Client: The target is the ribonuclease toxin immunity protein CdiI from Achromobacter.

Target sequence: MKEIFGQPYGTSDELWVVKAYFEFMYKDGYFFDAMKNISKKWGFSTDTVSCSFPDKNSLFKESHFDGVEFSFGAYPSDEVVVVSESACLEIAKLACMRYVELHPDCSEKINAVIEKLELGLSG

Starting minibinder: MPKLVFIFIRGGKIKKFYLNSRIDVKTIKKIARKLVEEEFGEEFAELAVEAFMKILANLVENEPDPDSEEFKKFVEKKLKEFVKDLKEEFR

Folding the sequences together gives this model.
Amino acid sequence: MKEIFGQPYGTSDELWVVKAYFEFMYKDGYFFDAMKNISKKWGFSTDTVSCSFPDKNSLFKESHFDGVEFSFGAYPSDEVVVVSESACLEIAKLACMRYVELHPDCSEKINAVIEKLELGLSG
Amino acid sequence: MPKLVFIFIRGGKIKKFYLNSRIDVKTIKKIARKLVEEEFGEEFAELAVEAFMKILANLVENEPDPDSEEFKKFVEKKLKEFVKDLKEEFR
Repeated sequence: MKEIFGQPYGTSDELWVVKAYFEFMYKDGYFFDAMKNISKKWGFSTDTVSCSFPDKNSLFKESHFDGVEFSFGAYPSDEVVVVSESACLEIAKLACMRYVELHPDCSEKINAVIEKLELGLSG
Repeated sequence: MPKLVFIFIRGGKIKKFYLNSRIDVKTIKKIARKLVEEEFGEEFAELAVEAFMKILANLVENEPDPDSEEFKKFVEKKLKEFVKDLKEEFR
């Protein structure tokens, strides 16, 4: 059984929604696609989980937030957390480290992903 | 390489698709749901959102540059127009 963060998440884990996002992207085979979008500050979502970045130029006030929004489930009963870009980067890097543990032959590819994440979210 | 994925309802099932581009389909769906619920209530909102998501899928499929800021603004404008058109049909 291969899992990035595993389940169940503890009720005291205030970042469980973010961890669930990367877990589901891994299980669905889109781990690298999700990381590529996150490094560009673009959203990448499925019917189960979402990652959304703000857009202050949007016509909709719902896009005018600060940080990075993660969700689990479907509106209006979804669980939503907004985290800082630095927290998003930290958890994405943890997911990458776990990915290498599960897939040692991907260490060079993961290093490139981490570099892009640091460039995209450091700034 | 086809990286454009949409969520469609087909035969009572939701097909899972991932959007590997600038348009955040789930955020647009959430905003559409919210706007329609405010005007027409929950039951009608589900049907109306399904209709808009089909419009969105067609717009993206026919767009040569779906990652452009201009296209993102166009999609947002289309959502506003969709809600406005619904108000006119039911008022």

Consultant: All structures and binding effects here are predictions from modelled interfaces, not measurements.

Client: What happens to binding when the binder carries L19→H, K73→E and E76→R?

Consultant: It is predicted to deteriorate sharply. In the starting binder, E76 on helix 3 hydrogen-bonds to target S58 and the L59 backbone and rests against target F60, while binder L19 and K73 only graze the surface. The candidate has no reliable pose, so blaming the loss of E76 is only an inference.

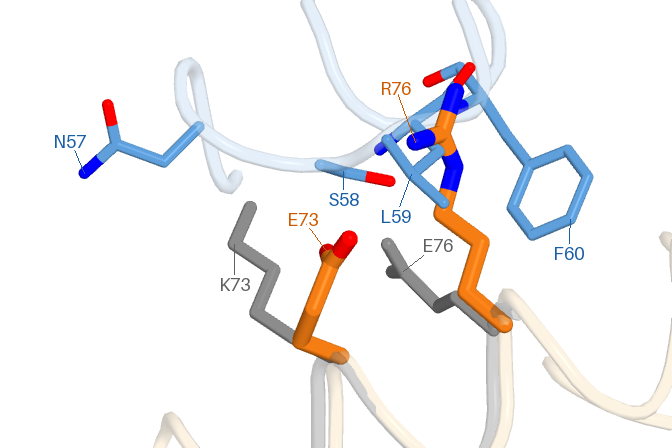
E76→R and K73→E overlaid on the earlier pose, with old side chains gray, new ones orange, and target N57, S58, L59 and F60 blue. Each close-up shows one of several predicted models, with close polar atoms joined by dashes; the discussion ignores those that don't recur across predictions.

Client: Judge the candidate with Y18→F, N20→D and E76→D: does binding drop?

Consultant: Yes, predicted binding drops. On strand 2, F18 gives up tyrosine's packing against target Y30, and the binder's loop residue D20 finds no lasting partner. The shorter D76 keeps its hydrogen bonds to target S58 and L59, so the cost may lie with the other mutations.

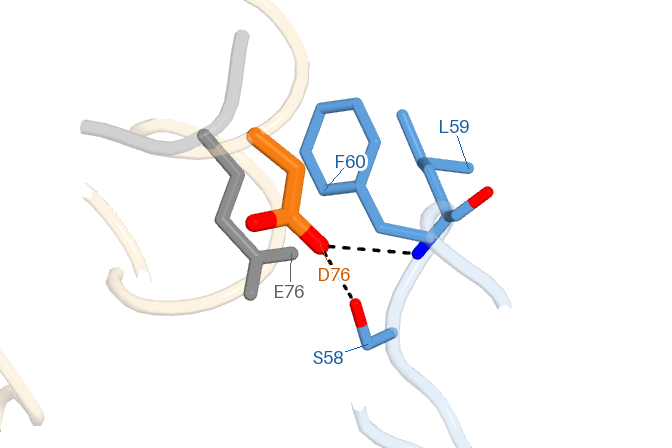
E76→D beside target S58, L59 and F60.

Client: Which direction does binding move with N20→K and K26→T?

Consultant: Downward, in the prediction. K20 gains a salt bridge to target D33, but the pose shifts. On helix 1, K26 reaches the backbone of target T46, D47 and G73, whereas threonine only leans on target S50, probably being too short to make those hydrogen bonds.

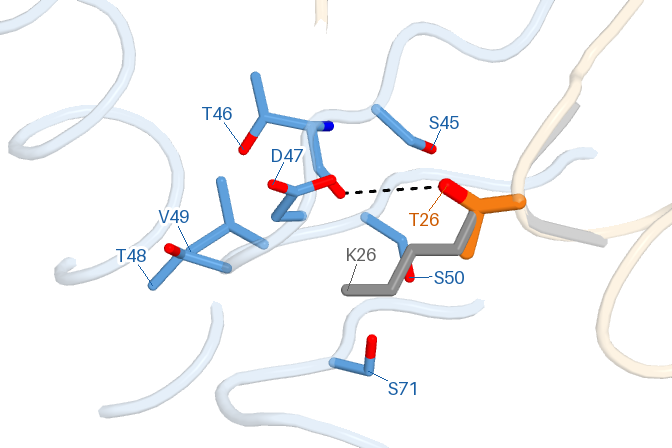
K26→T with target S45 through S50 and S71.

Client: With N20→Y and E76→M, is binding tightened or loosened?

Consultant: Greatly loosened, by the look of the model, which cannot place this candidate with confidence. N20 only brushes target D33 and N37 beforehand. Methionine cannot reproduce E76's hydrogen bonds to the target's S58 loop, though the bulky tyrosine could also contribute.

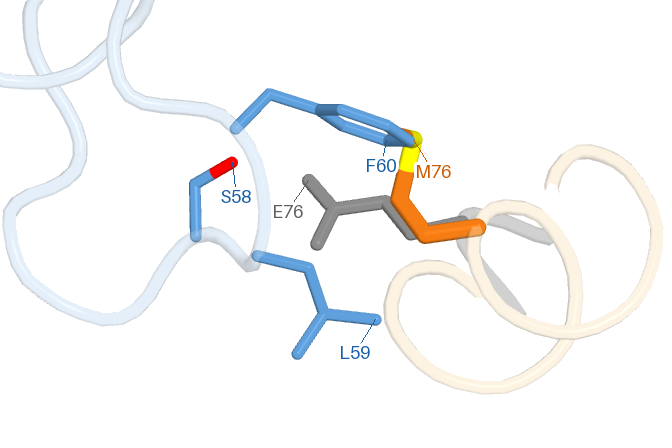
E76→M overlaid on the earlier pose, beside target S58, L59 and F60.

Client: Could S21→I and K26→T boost affinity?

Consultant: No, they are expected to reduce it. Binder position 21 stays at the fringe of the interface, while T26 again lacks lysine's hydrogen bonds to the target backbone. Binder K30 also trades target E69 and Y75 for S50 and S71. The repeated setback suggests K26 matters, although it never changes alone.

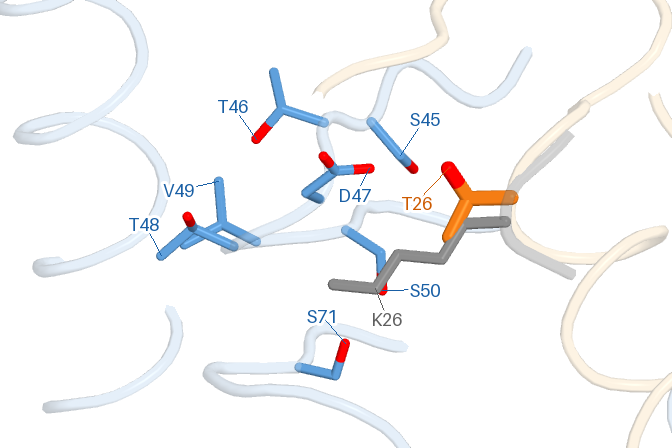
K26→T facing target S45 through S50 and S71.

Client: Following F6→I, D24→N and T27→K, how does the binder compare with the starting design?

Consultant: It is predicted to bind better and becomes the current lead. Loop residue N24 keeps aspartate's hydrogen bond to target S45 and exchanges S52 for S50 and the C51 backbone. K27 replaces threonine's bond to target S52 with an E69 salt bridge and a bond to the E62 backbone, while binder K30 lets go of E69. I6 makes no stable contact. Removing an acid and adding a base plausibly suits this acidic patch, but no mutation can claim sole credit.

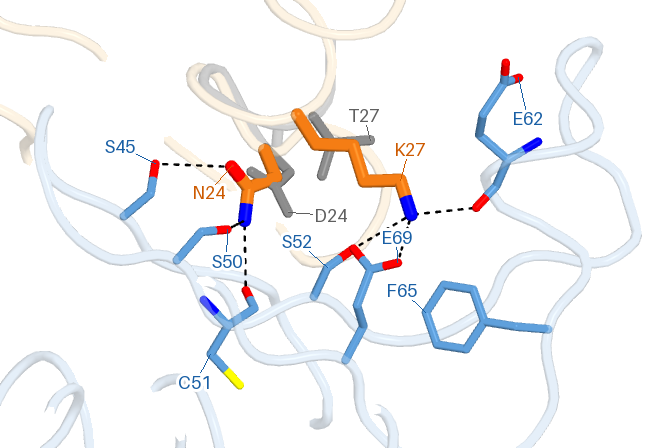
D24→N and T27→K among target S45, S50, C51, S52, E62 and E69.

Client: What happens when the current lead takes K26→S and E76→I?

Consultant: Predicted binding deteriorates severely, and no dependable pose emerges. In the current lead, K26 lies along target D47 through S50 and bonds to S71 and the G73 backbone, while binder E76 holds the target's S58 loop. Serine lacks the reach and isoleucine the polarity, so both anchors are probably lost.

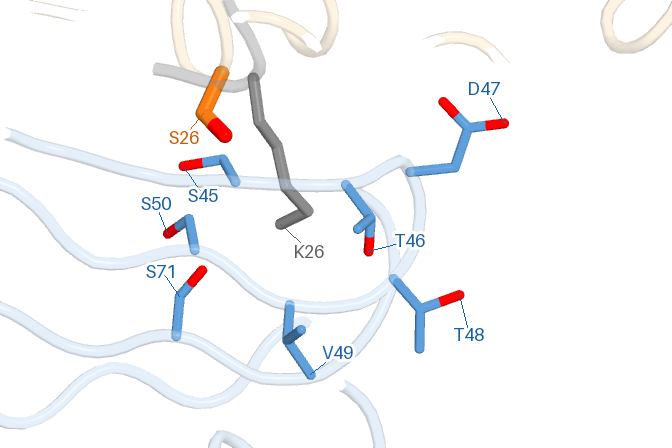
K26→S with target S45 through S50 and S71.

Client: Judge I31→V, R33→N and L79→P: does binding drop?

Consultant: Yes, it drops in the model. V31 keeps target F60 but loses E62, and N33 still meets target Y75. On helix 3, P79 loses leucine's contact with target F60, and proline may also distort the helix.

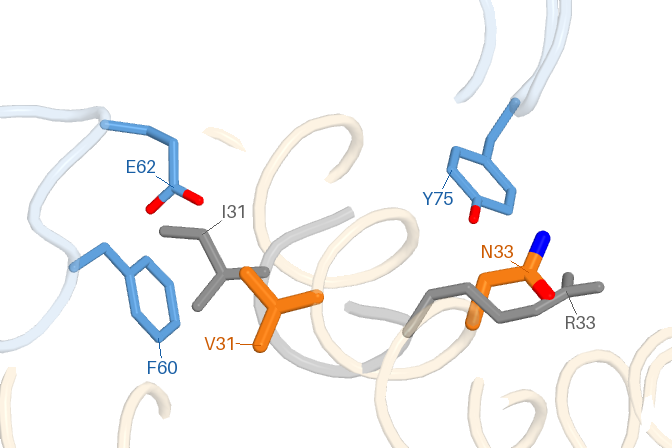
I31→V and R33→N near target F60, E62 and Y75.

Client: Which way does binding move with N24→I and K72→A?

Consultant: Steeply downward, by prediction. Isoleucine cannot supply N24's side-chain hydrogen bonds to target S45, S50 and C51, and alanine cannot replace K72's salt bridge to target D55. With no trustworthy pose for the candidate, that explanation rests on the old contacts alone.

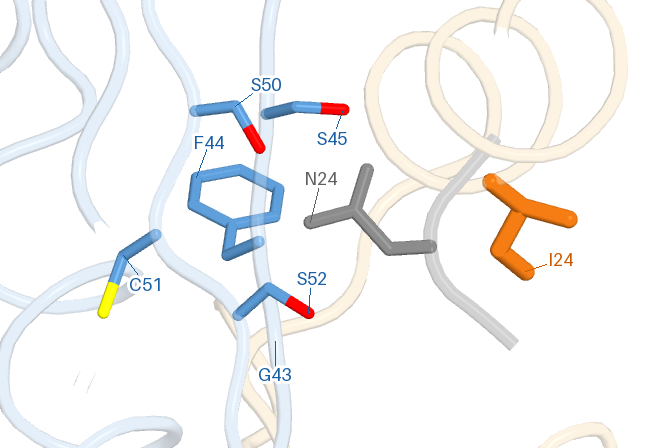
N24→I overlaid on the earlier pose, with target G43 through S45 and S50 through S52.

Client: Do N20→D, K27→T and L79→M tighten or loosen binding?

Consultant: They loosen it greatly, as modelled. T27 returns to target S52, surrendering lysine's E69 salt bridge and E62 contacts. M79 still rests on target F60, and binder D20 remains peripheral. This supports a role for K27, though an extra acid near an acidic target may also hurt.

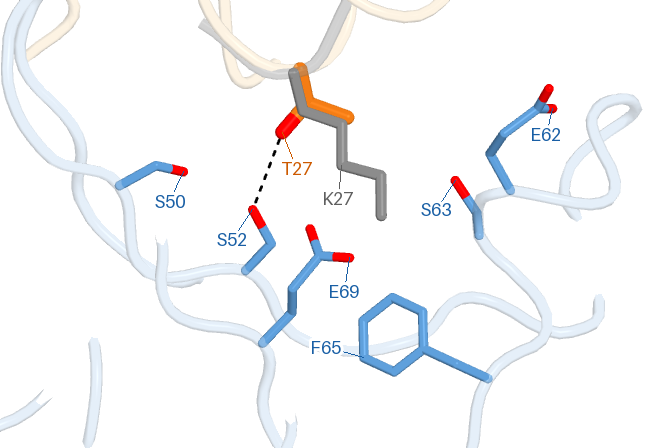
K27→T among target S50, S52, E62, S63, F65 and E69.

Client: Could K30→G, L35→I and E37→D strengthen binding?

Consultant: No, computed binding stays about level, so the current lead stands. G30 loses lysine's salt bridge to target D78, D37 loses a hydrogen bond to target Y75, and I35 keeps target F60. Those polar contacts from helix 1 seem dispensable, unless gains such as binder L19 meeting target Y30 compensate.

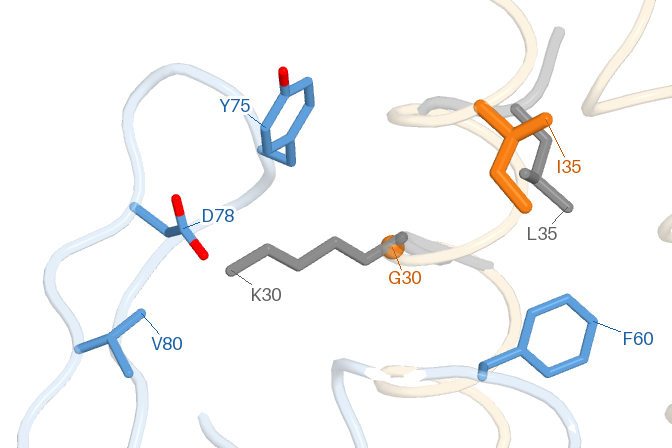
K30→G and L35→I with target F60, Y75, D78 and V80.

Client: Following S21→G, K34→R and M53→L, how does the candidate compare with the current lead?

Consultant: It binds better in the prediction, and these mutations carry forward. On helix 1, R34 keeps the salt bridge to target E62 and moves from Y75 to pack against E62 and K61, despite the latter's like charge. Binder K27 adds a hydrogen bond to target S52. G21 only skims the target and L53 has no lasting contact, so the source of the gain is unclear.

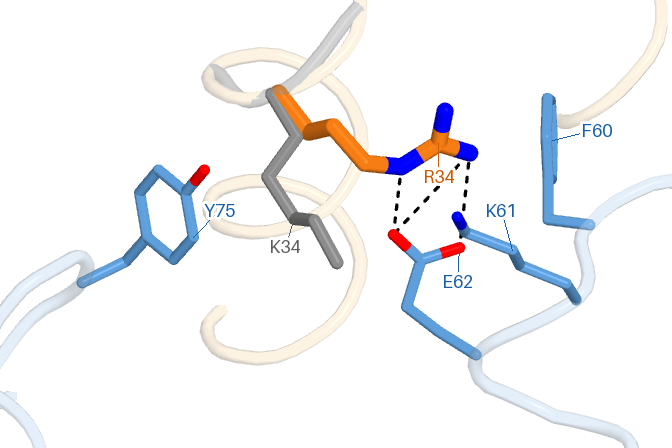
K34→R beside target F60, K61, E62 and Y75.

Client: What happens to binding with N20→E, K27→E and R34→K?

Consultant: It is expected to deteriorate. E27 loses lysine's bonds to target S52, E62 and E69, plausibly because the acids repel it. E20 swaps a hydrogen bond to target N37 for a salt bridge to K36, but sits near the target's acidic D33. K34 touches target Y75 without bridging to E62.

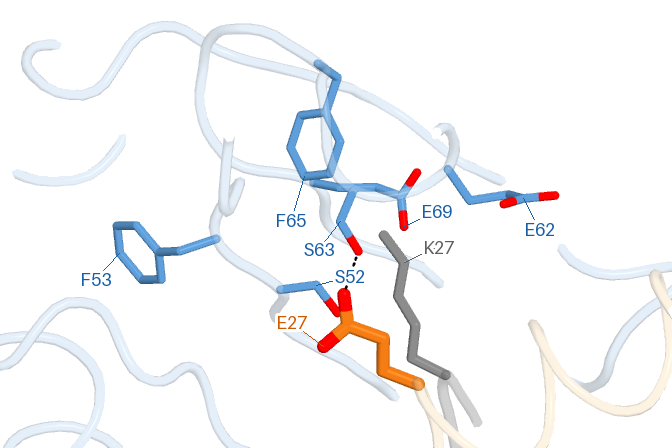
K27→E among target S52, E62, S63 and E69.

Client: Judge K3→A, I31→V and R34→L: does binding fall?

Consultant: Yes, predicted binding falls a long way. L34 lies against target E62 and Y75 but cannot form arginine's salt bridge. V31 retains target F60 and E62, and binder position 3 stays marginal. Losing positive charge may matter, as may the rearranged contacts of binder N20, N24 and K26.

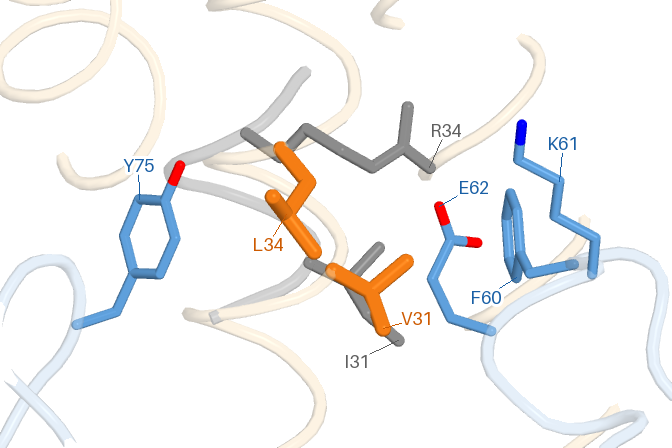
R34→L and I31→V with target F60, K61, E62 and Y75.

Client: Which direction does binding take with I7→V and R34→K?

Consultant: Upward, according to the model, making this the current lead. K34 bridges to target E62, regains Y75 and no longer crowds the positive K61. Binder N20 adds a hydrogen bond to target D33, and binder K73 and K77 settle against target L59, although K27 releases target S52. V7 on strand 1 has no stable target contact, but could act through the fold. Since both directions of the swap at 34 accompany gains, neither lysine nor arginine is clearly preferable.

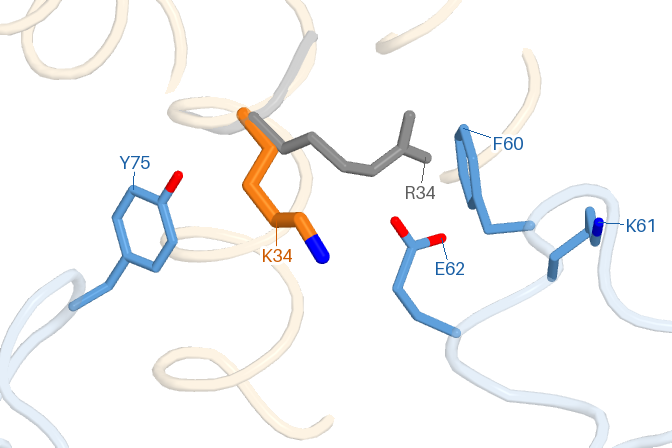
R34→K beside target F60, K61, E62 and Y75.

Client: With N24→Y, K30→I and L79→Y, is binding tighter or looser?

Consultant: Much looser, by prediction, with no convincing pose. The mutations replace N24's hydrogen-bonding amide near target S45 and S50, K30's charge near target D78, and the leucine against target F60. The tyrosines may simply be too large for these sites.

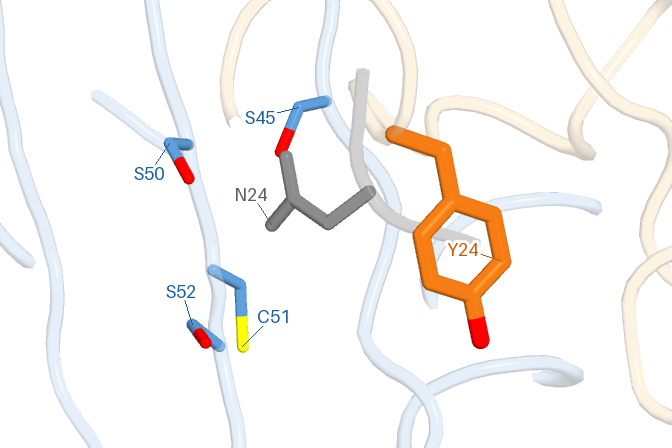
N24→Y overlaid on the earlier pose, with target S45, S50, C51 and S52.

Client: Could K16→R, K26→R and R33→Q raise affinity?

Consultant: No, they lower the predicted affinity. R26 still bonds to the target backbone but loses lysine's bond to target S71, perhaps because its broader tip fits differently. R16 still grazes target D47, and Q33 keeps target Y75. Binder M1 and Y18 also leave target Y30, so the cost may be spread out.

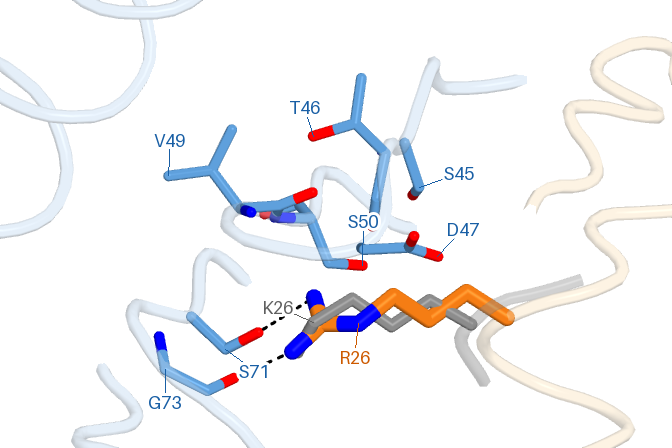
K26→R among target S45, T46, D47, V49, S50, S71 and G73.

Client: What happens when the binder carries K30→R, L35→W and D67→L?

Consultant: Modelled binding deteriorates sharply. R30 preserves the contacts with target Y75 and D78, and W35 still meets target F60. However, target W42 loses its packing with both binder loop position 67 and R22, and binder N20 loses its bonds to target D33 and N37. The larger tryptophan or the altered loop may be unsettling the fit.

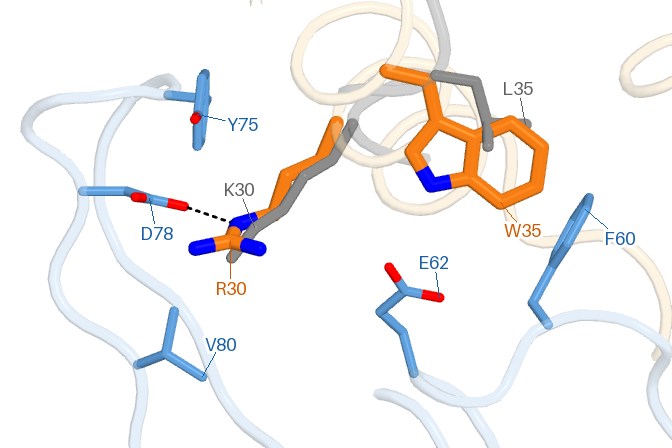
K30→R and L35→W with target F60, E62, Y75, D78 and V80.

Client: Judge F17→R, N24→V and K73→L: does binding drop?

Consultant: Yes, it is predicted to drop. V24 rests against target G43 and S52 without asparagine's hydrogen bonds. L73 loses lysine's bond to the target N57 backbone, and binder position 17 loses its faint contact with target D47. The result fits a preference for a small polar residue at 24.

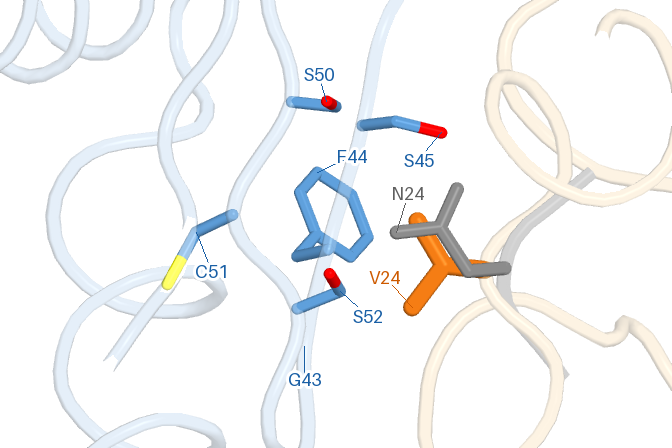
N24→V with target G43 through S45 and S50 through S52.

Client: Which design is best overall?

Consultant: The one carrying F6→I, I7→V, S21→G, D24→N, T27→K and M53→L, with position 34 back at lysine. It is predicted to bind far better than the start, and its interface is modelled with confidence.

Final sequence: MPKLVIVFIRGGKIKKFYLNGRINVKKIKKIARKLVEEEFGEEFAELAVEAFLKILANLVENEPDPDSEEFKKFVEKKLKEFVKDLKEEFR

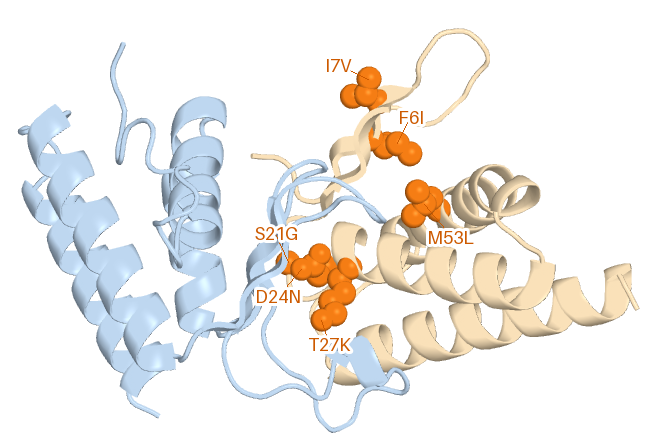
The whole final complex, with the target pale blue, the binder pale orange, and side chains that differ from the start as orange spheres.

Client: What does this target want from a binder?

Consultant: The predictions favor positive side chains on helix 1: lysine at 26 reaching target S71 and G73, lysine at 27 pairing with target E69, and lysine or arginine at 34 beside target E62. They favor asparagine at 24 for target S45, S50 and C51, and at 20 for target D33 and N37. Binder I31, L35 and L79 give target F60 an aliphatic surface, while binder E76 hydrogen-bonds to the target's S58 loop. Around these, binder K72 pairs with target D55, Y18 covers target Y30, and R22 and D67 contact target W42.

They disfavor shortening K26, putting threonine or an acid at 27, placing hydrophobic residues at 24, 34 or 76, and introducing proline into helix 3. Binder positions 30 and 37 look more forgiving. Because every candidate combines mutations, each of these preferences remains an inference.